Q: The target is the DNA mismatch repair protein MutT from Phyllobacterium.

Target sequence: MDQIPLSATVDGVSAVCIRDGAFLLVERGREPSKGWLAFPGGRREEDETPQDAAIRELYEETGIVATGVSYLTTVTFDYSTPEFPSPKPFRLAVFLAHDPTGEAVAADDAAAVHWLRVDEMAAFDVTESVLEVAYDLASSFES

Starting nanobody sequence: DVQLQASGGGSVQAGGSLRLSCVASQNLDIFYALGWYRQVPGSQRERVALITSDGIIYAGSVEGRFTISRDNAKNSIYLQMNNLKPEDSAVYYCRAVSRRSYWGQGTQVTVSS

The predicted pose of the binder on its target:
């Protein structure tokens, strides 16, 4: 029993899309963290598999179509609201998009899209987990 | 396992100069970005200078007055601050970026008019 099914343990999903060594990031259009960059993603809908949610969110926010996704990791961070200030864990499953096609254009809740190589990310407001995932993926291609 | 030790802060009159130093516990070549940031109480930390693979970025408010540099033999990053102004008063943090961001402990710069 090495792990629990993803559908039972995750609150949200994100999709990593790579083109020519650059990662697709979306700029948050709303608070909190308006203007910060993250992988395309969002909450799961009821009865949606995490994989289907990642494909859907990628399309909704950027127009990119993926034929499938592979699980990479789960990131946990604390989430709170002014109404419920005690932090509770938010579990975000991160997937790698397969065969992504289309031209990325910001849509839905995204204010802009960016294609950034790992070494360009330091100049932007990017979450720590995004840096770690991108770095690990970029390093695996060079080994 | 990366540690950054910042130093060189202090008090100076407007128009003066200071040189900040930051010593890394690892060779600087493992990082793809090296920089200095500053923060005043109640505000967000802001980028002052950043060395990237594409060159050096300066905040507009410091361009022409501040110079970032590195010395790989000493695992050190420097910020030369000339013609200091009271609005430059802040805690200055060095940053080194690889798999994640690593931050120094900060060094206080106070510029009096």
């Amino acid at each position: 029993m090495d792990q629990i099914p993803l559908s039972a343990t995750v609150d949200g999903v994100s999709a990593v899309c790579i083109r020519d060594g650059a990662f697709l990031l979306v700029e948050r259009g709303r608070e909190p963290s308006k203007g910060w960059l993250a992988f395309p993603g969002g909450r799961r809908e009821e009865d949606e598999t995490p994989q289907d949610a990642a494909i859907r969110e990628l399309y909704e926010e950027t127009g990119i179509v993926a034929t499938g996704v592979s699980y990479l990791t789960t990131v946990t961070f604390d989430y709170s609201t002014p109404e419920f200030p005690s932090p509770k864990p938010f579990r975000l499953a991160v997937f790698l998009a397969h065969d992504p096609t289309g031209e990325a254009v910001a849509a839905d809740d995204a204010a802009a899209v960016h294609w950034l190589r790992v070494d360009e990310m330091a100049a932007f407001d990017v979450t720590e987990s995004v840096l770690e995932v991108a770095y690990d993926l970029a390093s695996s291609f060079e080994s | 396992d990366v540690q950054l030790q910042a130093s060189g802060g202090g008090s100076v009159q407007a128009g003066g100069s200071l040189r900040l130093s930051c010593v890394a516990s690892q060779n600087l070549d493992i990082f793809y970005a090296l920089g200095w940031y500053r923060q005043v109480p109640g505000s967000q930390r802001e980028r002052v200078a950043l060395i990237t693979s594409d060159g050096i970025i300066y905040a507009g408010s410091v361009e022409g007055r501040f110079t970032i540099s590195r010395d790989n033999a000493k695992n050190s990053i420097y910020l030369q601050m000339n013609n200091l102004k009271p609005e430059d008063s802040a805690v200055y943090y060095c940053r080194a970026v690889s798999r994640r961001s690593y931050w120094g402990q900060g060094t206080q710069v106070t510029v009096s008019s």

A: Every structure and outcome here is a computational prediction, with nothing measured in an assay.

Q: Numbering sequentially along each chain, how does the nanobody fare with p.Arg99Tyr?

A: It ranks far worse than the starting design, which remains the baseline. Arg99, in CDR3, lies against the target's Glu132, Tyr135 and Asp136 and forms salt bridges with both acids. With tyrosine, no reliable complex is predicted. A neutral ring probably cannot replace a long, positive side chain on this acidic helix.

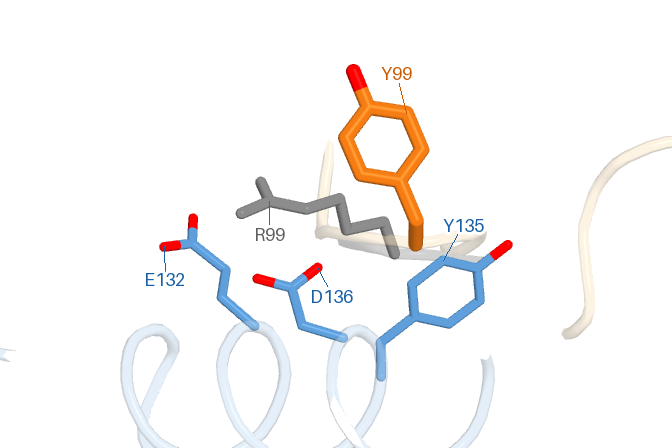
p.Arg99Tyr is shown with the old side chain in gray, the new one in orange, and the target's Glu132, Tyr135 and Asp136 in blue. Dashes in these pictures mark polar contacts in a single prediction; the text follows the consensus of the predictions, so the two can differ.

Q: What does p.Ala33Gly do in CDR1?

A: This mutant ranks better and becomes the baseline. Either residue only grazes the target's Ala122. Elsewhere, the binder's Tyr32 loses its hydrogen bond to the backbone of target Val118, and its Ser53 loses one to Asp119. The contacts therefore do not explain the gain.

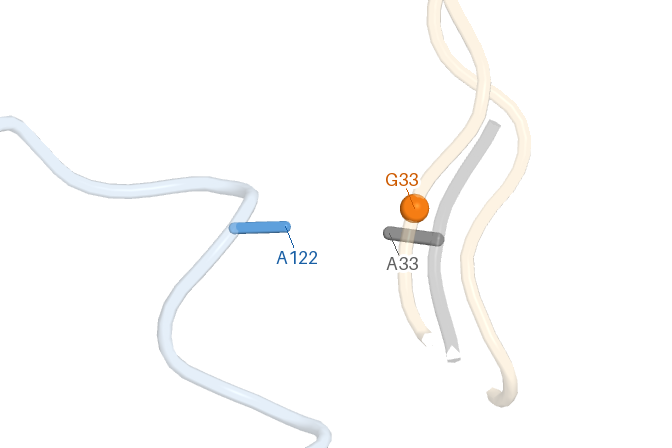
p.Ala33Gly is shown beside the target's Ala122.

Q: With Gly33 in place, what comes of p.Arg99Tyr?

A: Again it underperforms by a wide margin in silico, and Arg99 stays. The arginine still pairs with the target's Glu132 and Asp136 in this baseline, while the tyrosine mutant has no dependable placement. Gly33 does not appear to ease the need for those interactions.

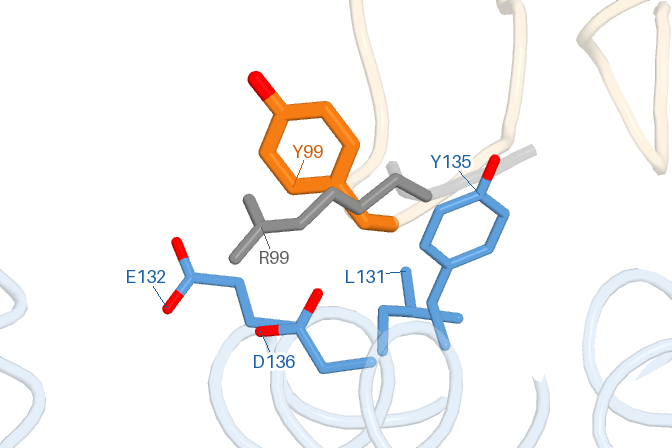
p.Arg99Tyr is shown with the target's Leu131, Glu132, Tyr135 and Asp136.

Q: How about p.Ile57Gln in CDR2?

A: It ranks worse, so Ile57 is kept. Both side chains merely brush the target's Ala123, and the binder's Ser53 even regains its hydrogen bond to Asp119. Isoleucine might better support the local fold, but the contacts offer no clear reason.

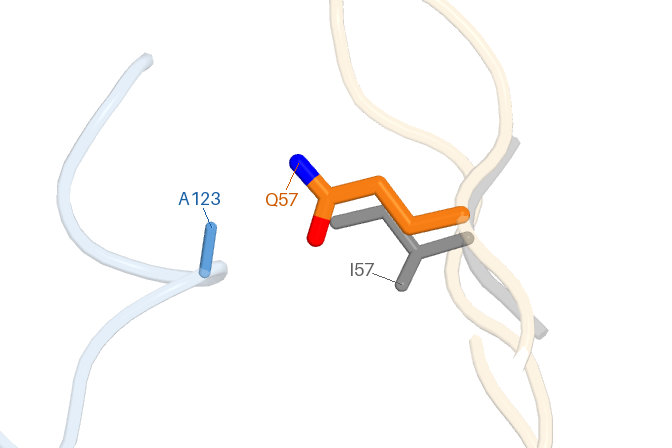
p.Ile57Gln is shown near the target's Ala123.

Q: What happens with p.Arg99Leu?

A: The mutant ranks far below the baseline and is set aside. Its position on the target becomes uncertain. Leucine could in principle pack against the target's Tyr135, but it cannot form salt bridges with Glu132 or Asp136. As with tyrosine, hydrophobic bulk seems a poor substitute for charge and reach.

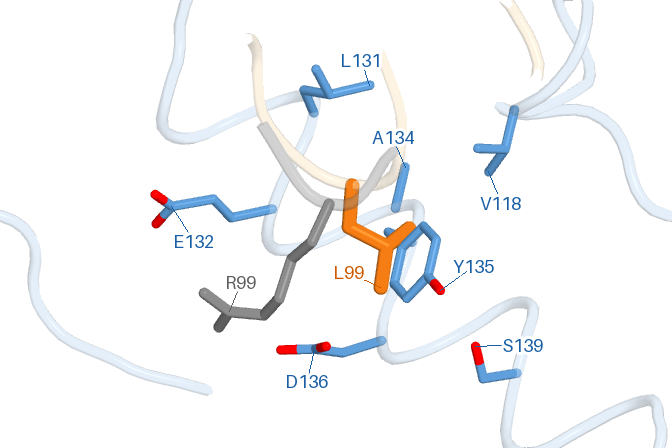
p.Arg99Leu is laid onto the baseline's pose, among target residues including Glu132, Tyr135 and Asp136.

Q: And p.Leu50Ala + p.Ser101Gly?

A: Together they rank much worse, leaving the baseline as it is. Leu50 in CDR2 rests on the target's Ala122 and Ala123, while Ser101 in CDR3 hardly reaches Glu128 and Leu131. The mutant yields no trustworthy complex. Trimming leucine may remove useful hydrophobic cover, and glycine may loosen the loop, but their effects cannot be separated.

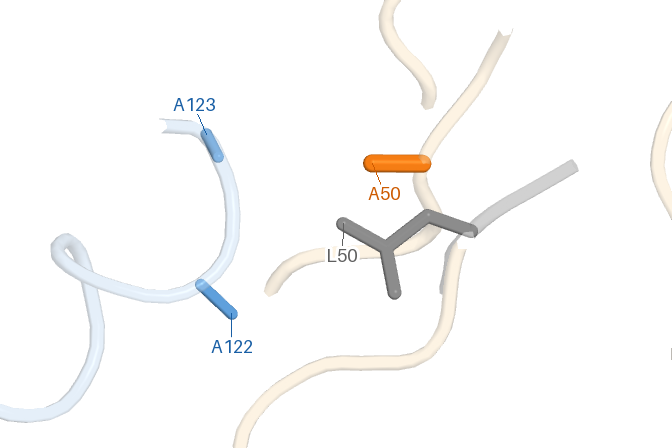
p.Leu50Ala is shown with the target's Ala122 and Ala123.

Q: Where does p.Ser98Leu land?

A: It outperforms the baseline in silico and is carried forward alongside Gly33. Ser98, in CDR3, makes only glancing contact with the target's Leu131 and Tyr135, whereas leucine packs against Tyr135. A larger nonpolar side chain suits an aromatic neighbor, which plausibly explains the improvement.

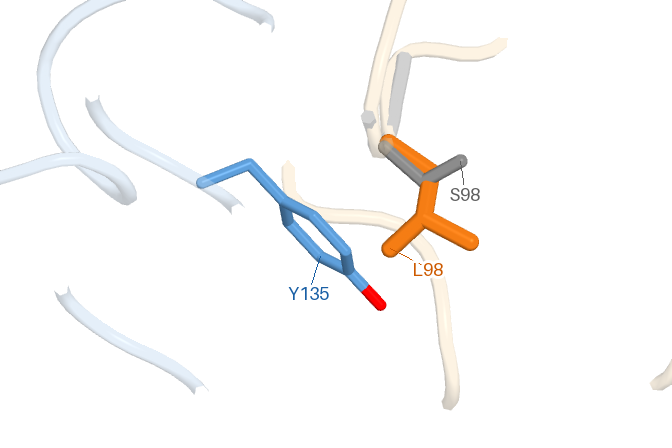
p.Ser98Leu is shown next to the target's Tyr135.

Q: What is the result of p.Arg95Thr + p.Arg99Pro?

A: This pair ranks far worse and is dropped. In the baseline, Arg95 in CDR3 hydrogen-bonds to the backbone of the target's Ala122. Arg99 still lies along Glu132, Tyr135 and Asp136, though its salt bridge is now to Asp136 alone. The mutant cannot be placed reliably. Threonine is probably too short for the backbone bond, and proline lacks charge and constrains the loop, so either could be responsible.

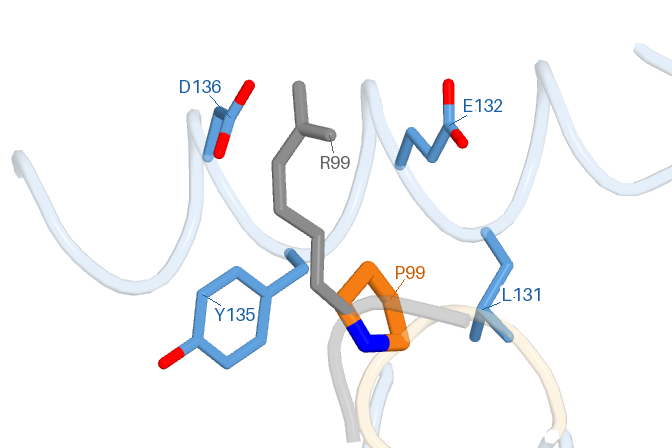
p.Arg99Pro is laid onto the baseline's pose beside the target's Leu131, Glu132, Tyr135 and Asp136.

Q: What about p.Arg95Pro alone?

A: It also underperforms heavily in silico, so Arg95 remains. No convincing arrangement is predicted, even with Arg99 intact. Proline cannot donate the hydrogen bond that arginine gives to the backbone of the target's Ala122, and it may also distort the base of CDR3.

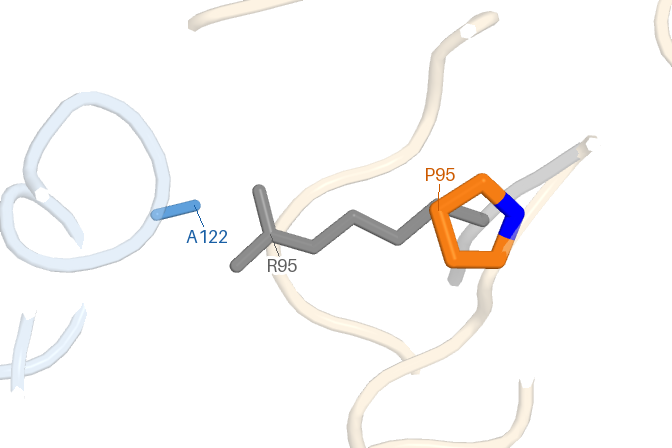
p.Arg95Pro is laid onto the baseline's pose near the target's Ala122.

Q: How does p.Ser53Arg + p.Ser101Arg compare?

A: The mutant ranks better, and both arginines join the baseline. Position 53, in CDR2, only skims the target's Asp119 before and after. Ser101 hardly meets the target's Leu131, but Arg101 packs against Val126 and Leu131, hydrogen-bonds to the backbones of Phe124 and Val126, and forms a salt bridge with Glu128.

Arginine suits such a site because its hydrocarbon stem can lie on nonpolar residues while its charged tip reaches backbone oxygens and an acid. That makes Arg101 the likelier contributor, although neither mutation is examined alone.

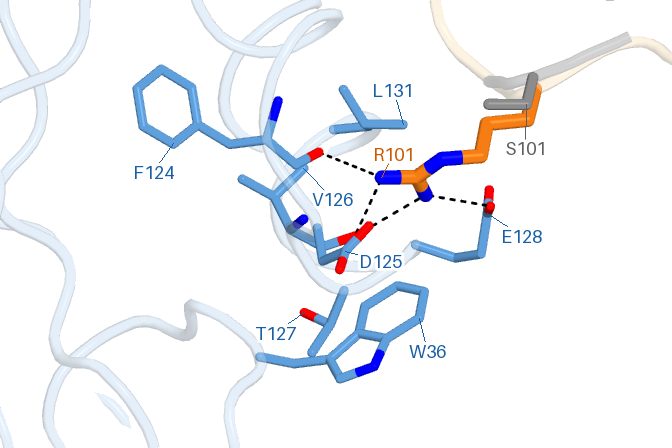
p.Ser101Arg is shown among target residues including Phe124, Val126, Glu128 and Leu131.

Q: What follows from p.Leu98Ile + p.Arg99Tyr?

A: The ranking is far worse, and neither is adopted. In the baseline, both positions pack on the target's Tyr135, and Arg99 also lies against Glu132 and pairs with Asp136. The mutant has no well-defined docking position. Since p.Arg99Tyr is very damaging alone in earlier baselines, it could account for this, leaving isoleucine's effect unknown.

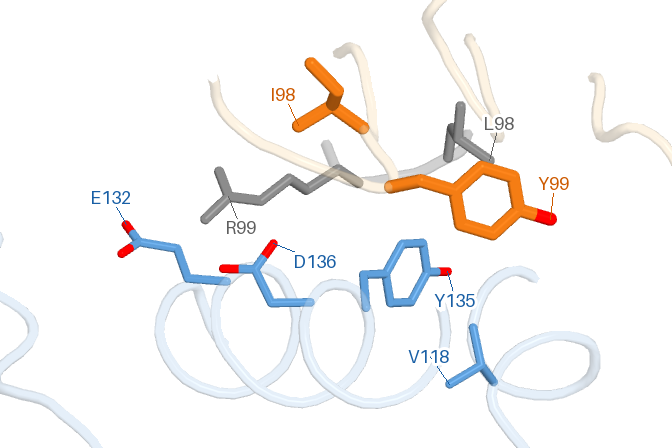
p.Leu98Ile + p.Arg99Tyr is shown with the target's Val118, Glu132, Tyr135 and Asp136.

Q: And p.Leu50Phe + p.Arg95Tyr?

A: The baseline stays, as this mutant ranks much worse. Leu50 packs on the target's Ala123, while phenylalanine meets Ala122 instead. Tyr95 loses arginine's hydrogen bond to the Ala122 backbone and makes no consistent target contact.

Elsewhere, the binder's Arg53 gains a salt bridge with Asp119 and its Arg99 a backbone-to-backbone hydrogen bond with Glu132, while its Asp54 loses a salt bridge with target Arg117. The loss of Arg95 fits the other results at that position, but Phe50 may contribute too.

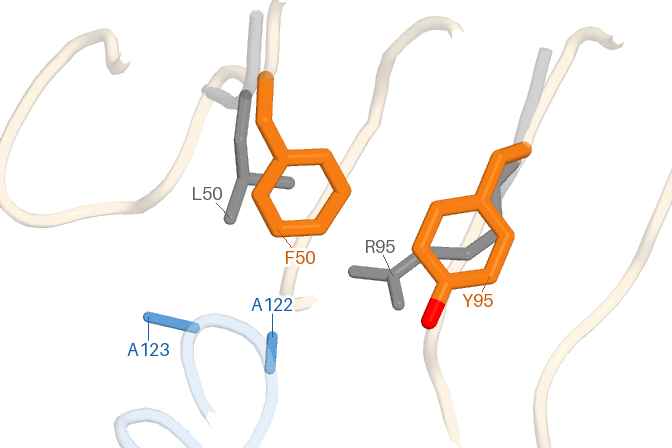
p.Leu50Phe + p.Arg95Tyr is shown beside the target's Ala122 and Ala123.

Q: How does p.Gly33Ser + p.Ile57Arg do?

A: It underperforms severely in silico and is not retained. Gly33 and Ile57 have only marginal contact with the target's Ala122 and Ala123, respectively, yet the mutant gives no credible complex. Lost contacts hardly explain that. The result agrees with the earlier preferences for glycine over alanine and isoleucine over glutamine, without showing which mutation matters more.

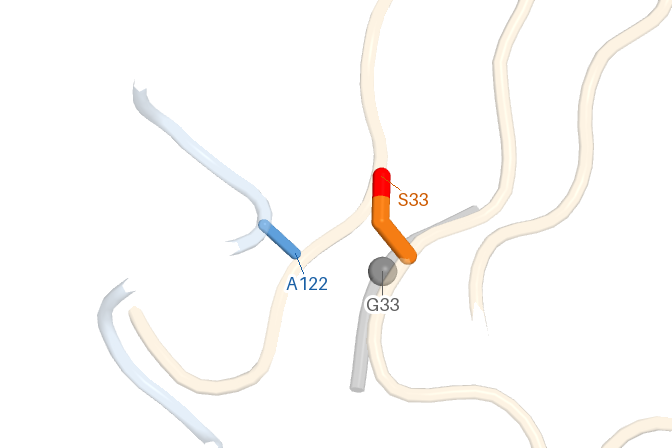
p.Gly33Ser is shown near the target's Ala122.

Q: What does p.Thr52Phe bring?

A: It ranks far worse, so threonine stays. Thr52 in CDR2 has no persistent contact with the target, but with phenylalanine the predicted placement becomes unreliable. The large ring may crowd the nearby target helix or reshape CDR2. A position without contacts is not necessarily free space.

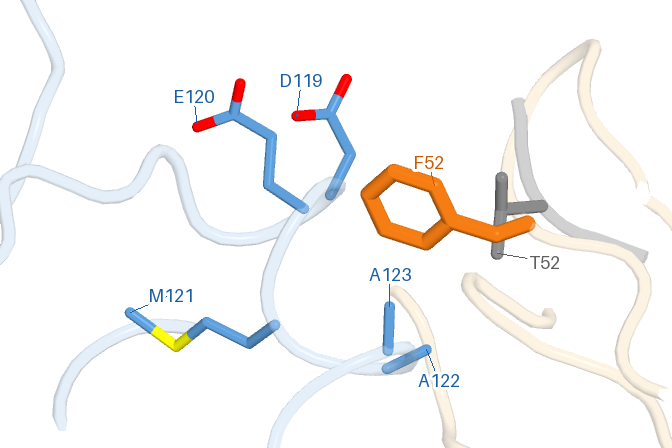
p.Thr52Phe is laid onto the baseline's pose beside the target's Asp119, Glu120, Met121, Ala122 and Ala123.

Q: What is the outcome of p.Arg99Phe + p.Arg101His?

A: This mutant ranks well below the baseline, a large drop, and both arginines are kept. Arg99 pairs with the target's Asp136, and Arg101 with Glu128 while also bonding to the Phe124 and Val126 backbones. With the two rings, no reliable complex emerges. Phenylalanine is neutral and histidine is shorter and mostly uncharged, so both salt bridges are probably out of reach. Histidine's own share is unclear.

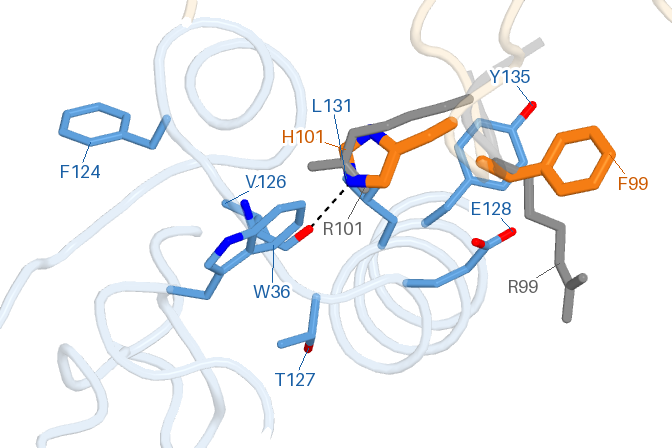
p.Arg99Phe + p.Arg101His is shown among target residues including Phe124, Val126, Glu128, Leu131 and Tyr135.

Q: And p.Tyr32His + p.Arg53Lys?

A: It ranks about level with the baseline, which is retained. In CDR1, His32 packs against the target's Val118, Asp119 and Tyr135 just as tyrosine does. Lys53 rests on Asp119, which arginine only grazes, while the binder's Asp54 loses its salt bridge with target Arg117. Keeping a ring and a positive charge may preserve what matters, or small gains and losses may cancel.

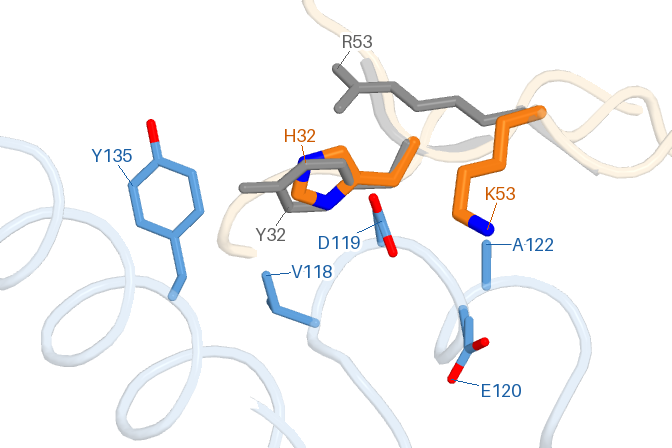
p.Tyr32His + p.Arg53Lys is shown with the target's Val118, Asp119, Glu120, Ala122 and Tyr135.

Q: Which design comes out best overall?

A: The one carrying p.Ala33Gly + p.Ser53Arg + p.Ser98Leu + p.Ser101Arg. It ranks far better than the starting nanobody, and its interface is predicted with confidence.

Its sequence is: DVQLQASGGGSVQAGGSLRLSCVASQNLDIFYGLGWYRQVPGSQRERVALITRDGIIYAGSVEGRFTISRDNAKNSIYLQMNNLKPEDSAVYYCRAVLRRRYWGQGTQVTVSS

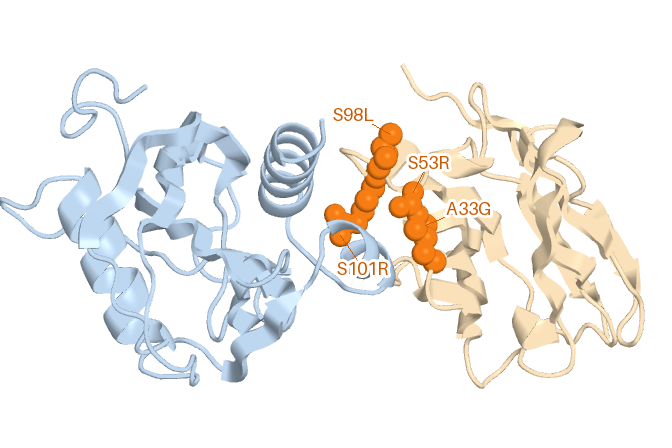
The final complex is shown with the target in pale blue, the binder in pale orange, and side chains that differ from the start as orange spheres.

Q: What does this target want from a binder?

A: The predictions favor a positively charged CDR3 against the target's acidic helix. Arg99 pairs with Asp136, Arg100 with Glu132, and Arg101 with Glu128 while also reaching the backbone of the adjoining loop. The binder's Arg95 and framework Arg47 hydrogen-bond to the backbones of target Ala122 and Ala123, respectively. Support is strongest for Arg99 and Arg95, where every replacement tried ranks far worse. Arg47 and Arg100 are never varied.

Nonpolar packing complements those charges: Leu98 on the target's Tyr135, Val97 on Ala122 and Leu131, Leu50 on Ala123, and a ring at position 32 against Val118, Asp119 and Tyr135. Glycine at binder position 33 and isoleucine at 57 are also favored, for reasons the contacts leave open.

The predictions argue against neutral replacements for the binder's Arg95 or Arg99, a bulky ring at position 52, and glutamine at 57. Shrinking or enlarging Leu50 also looks risky, though that evidence comes only from paired mutations.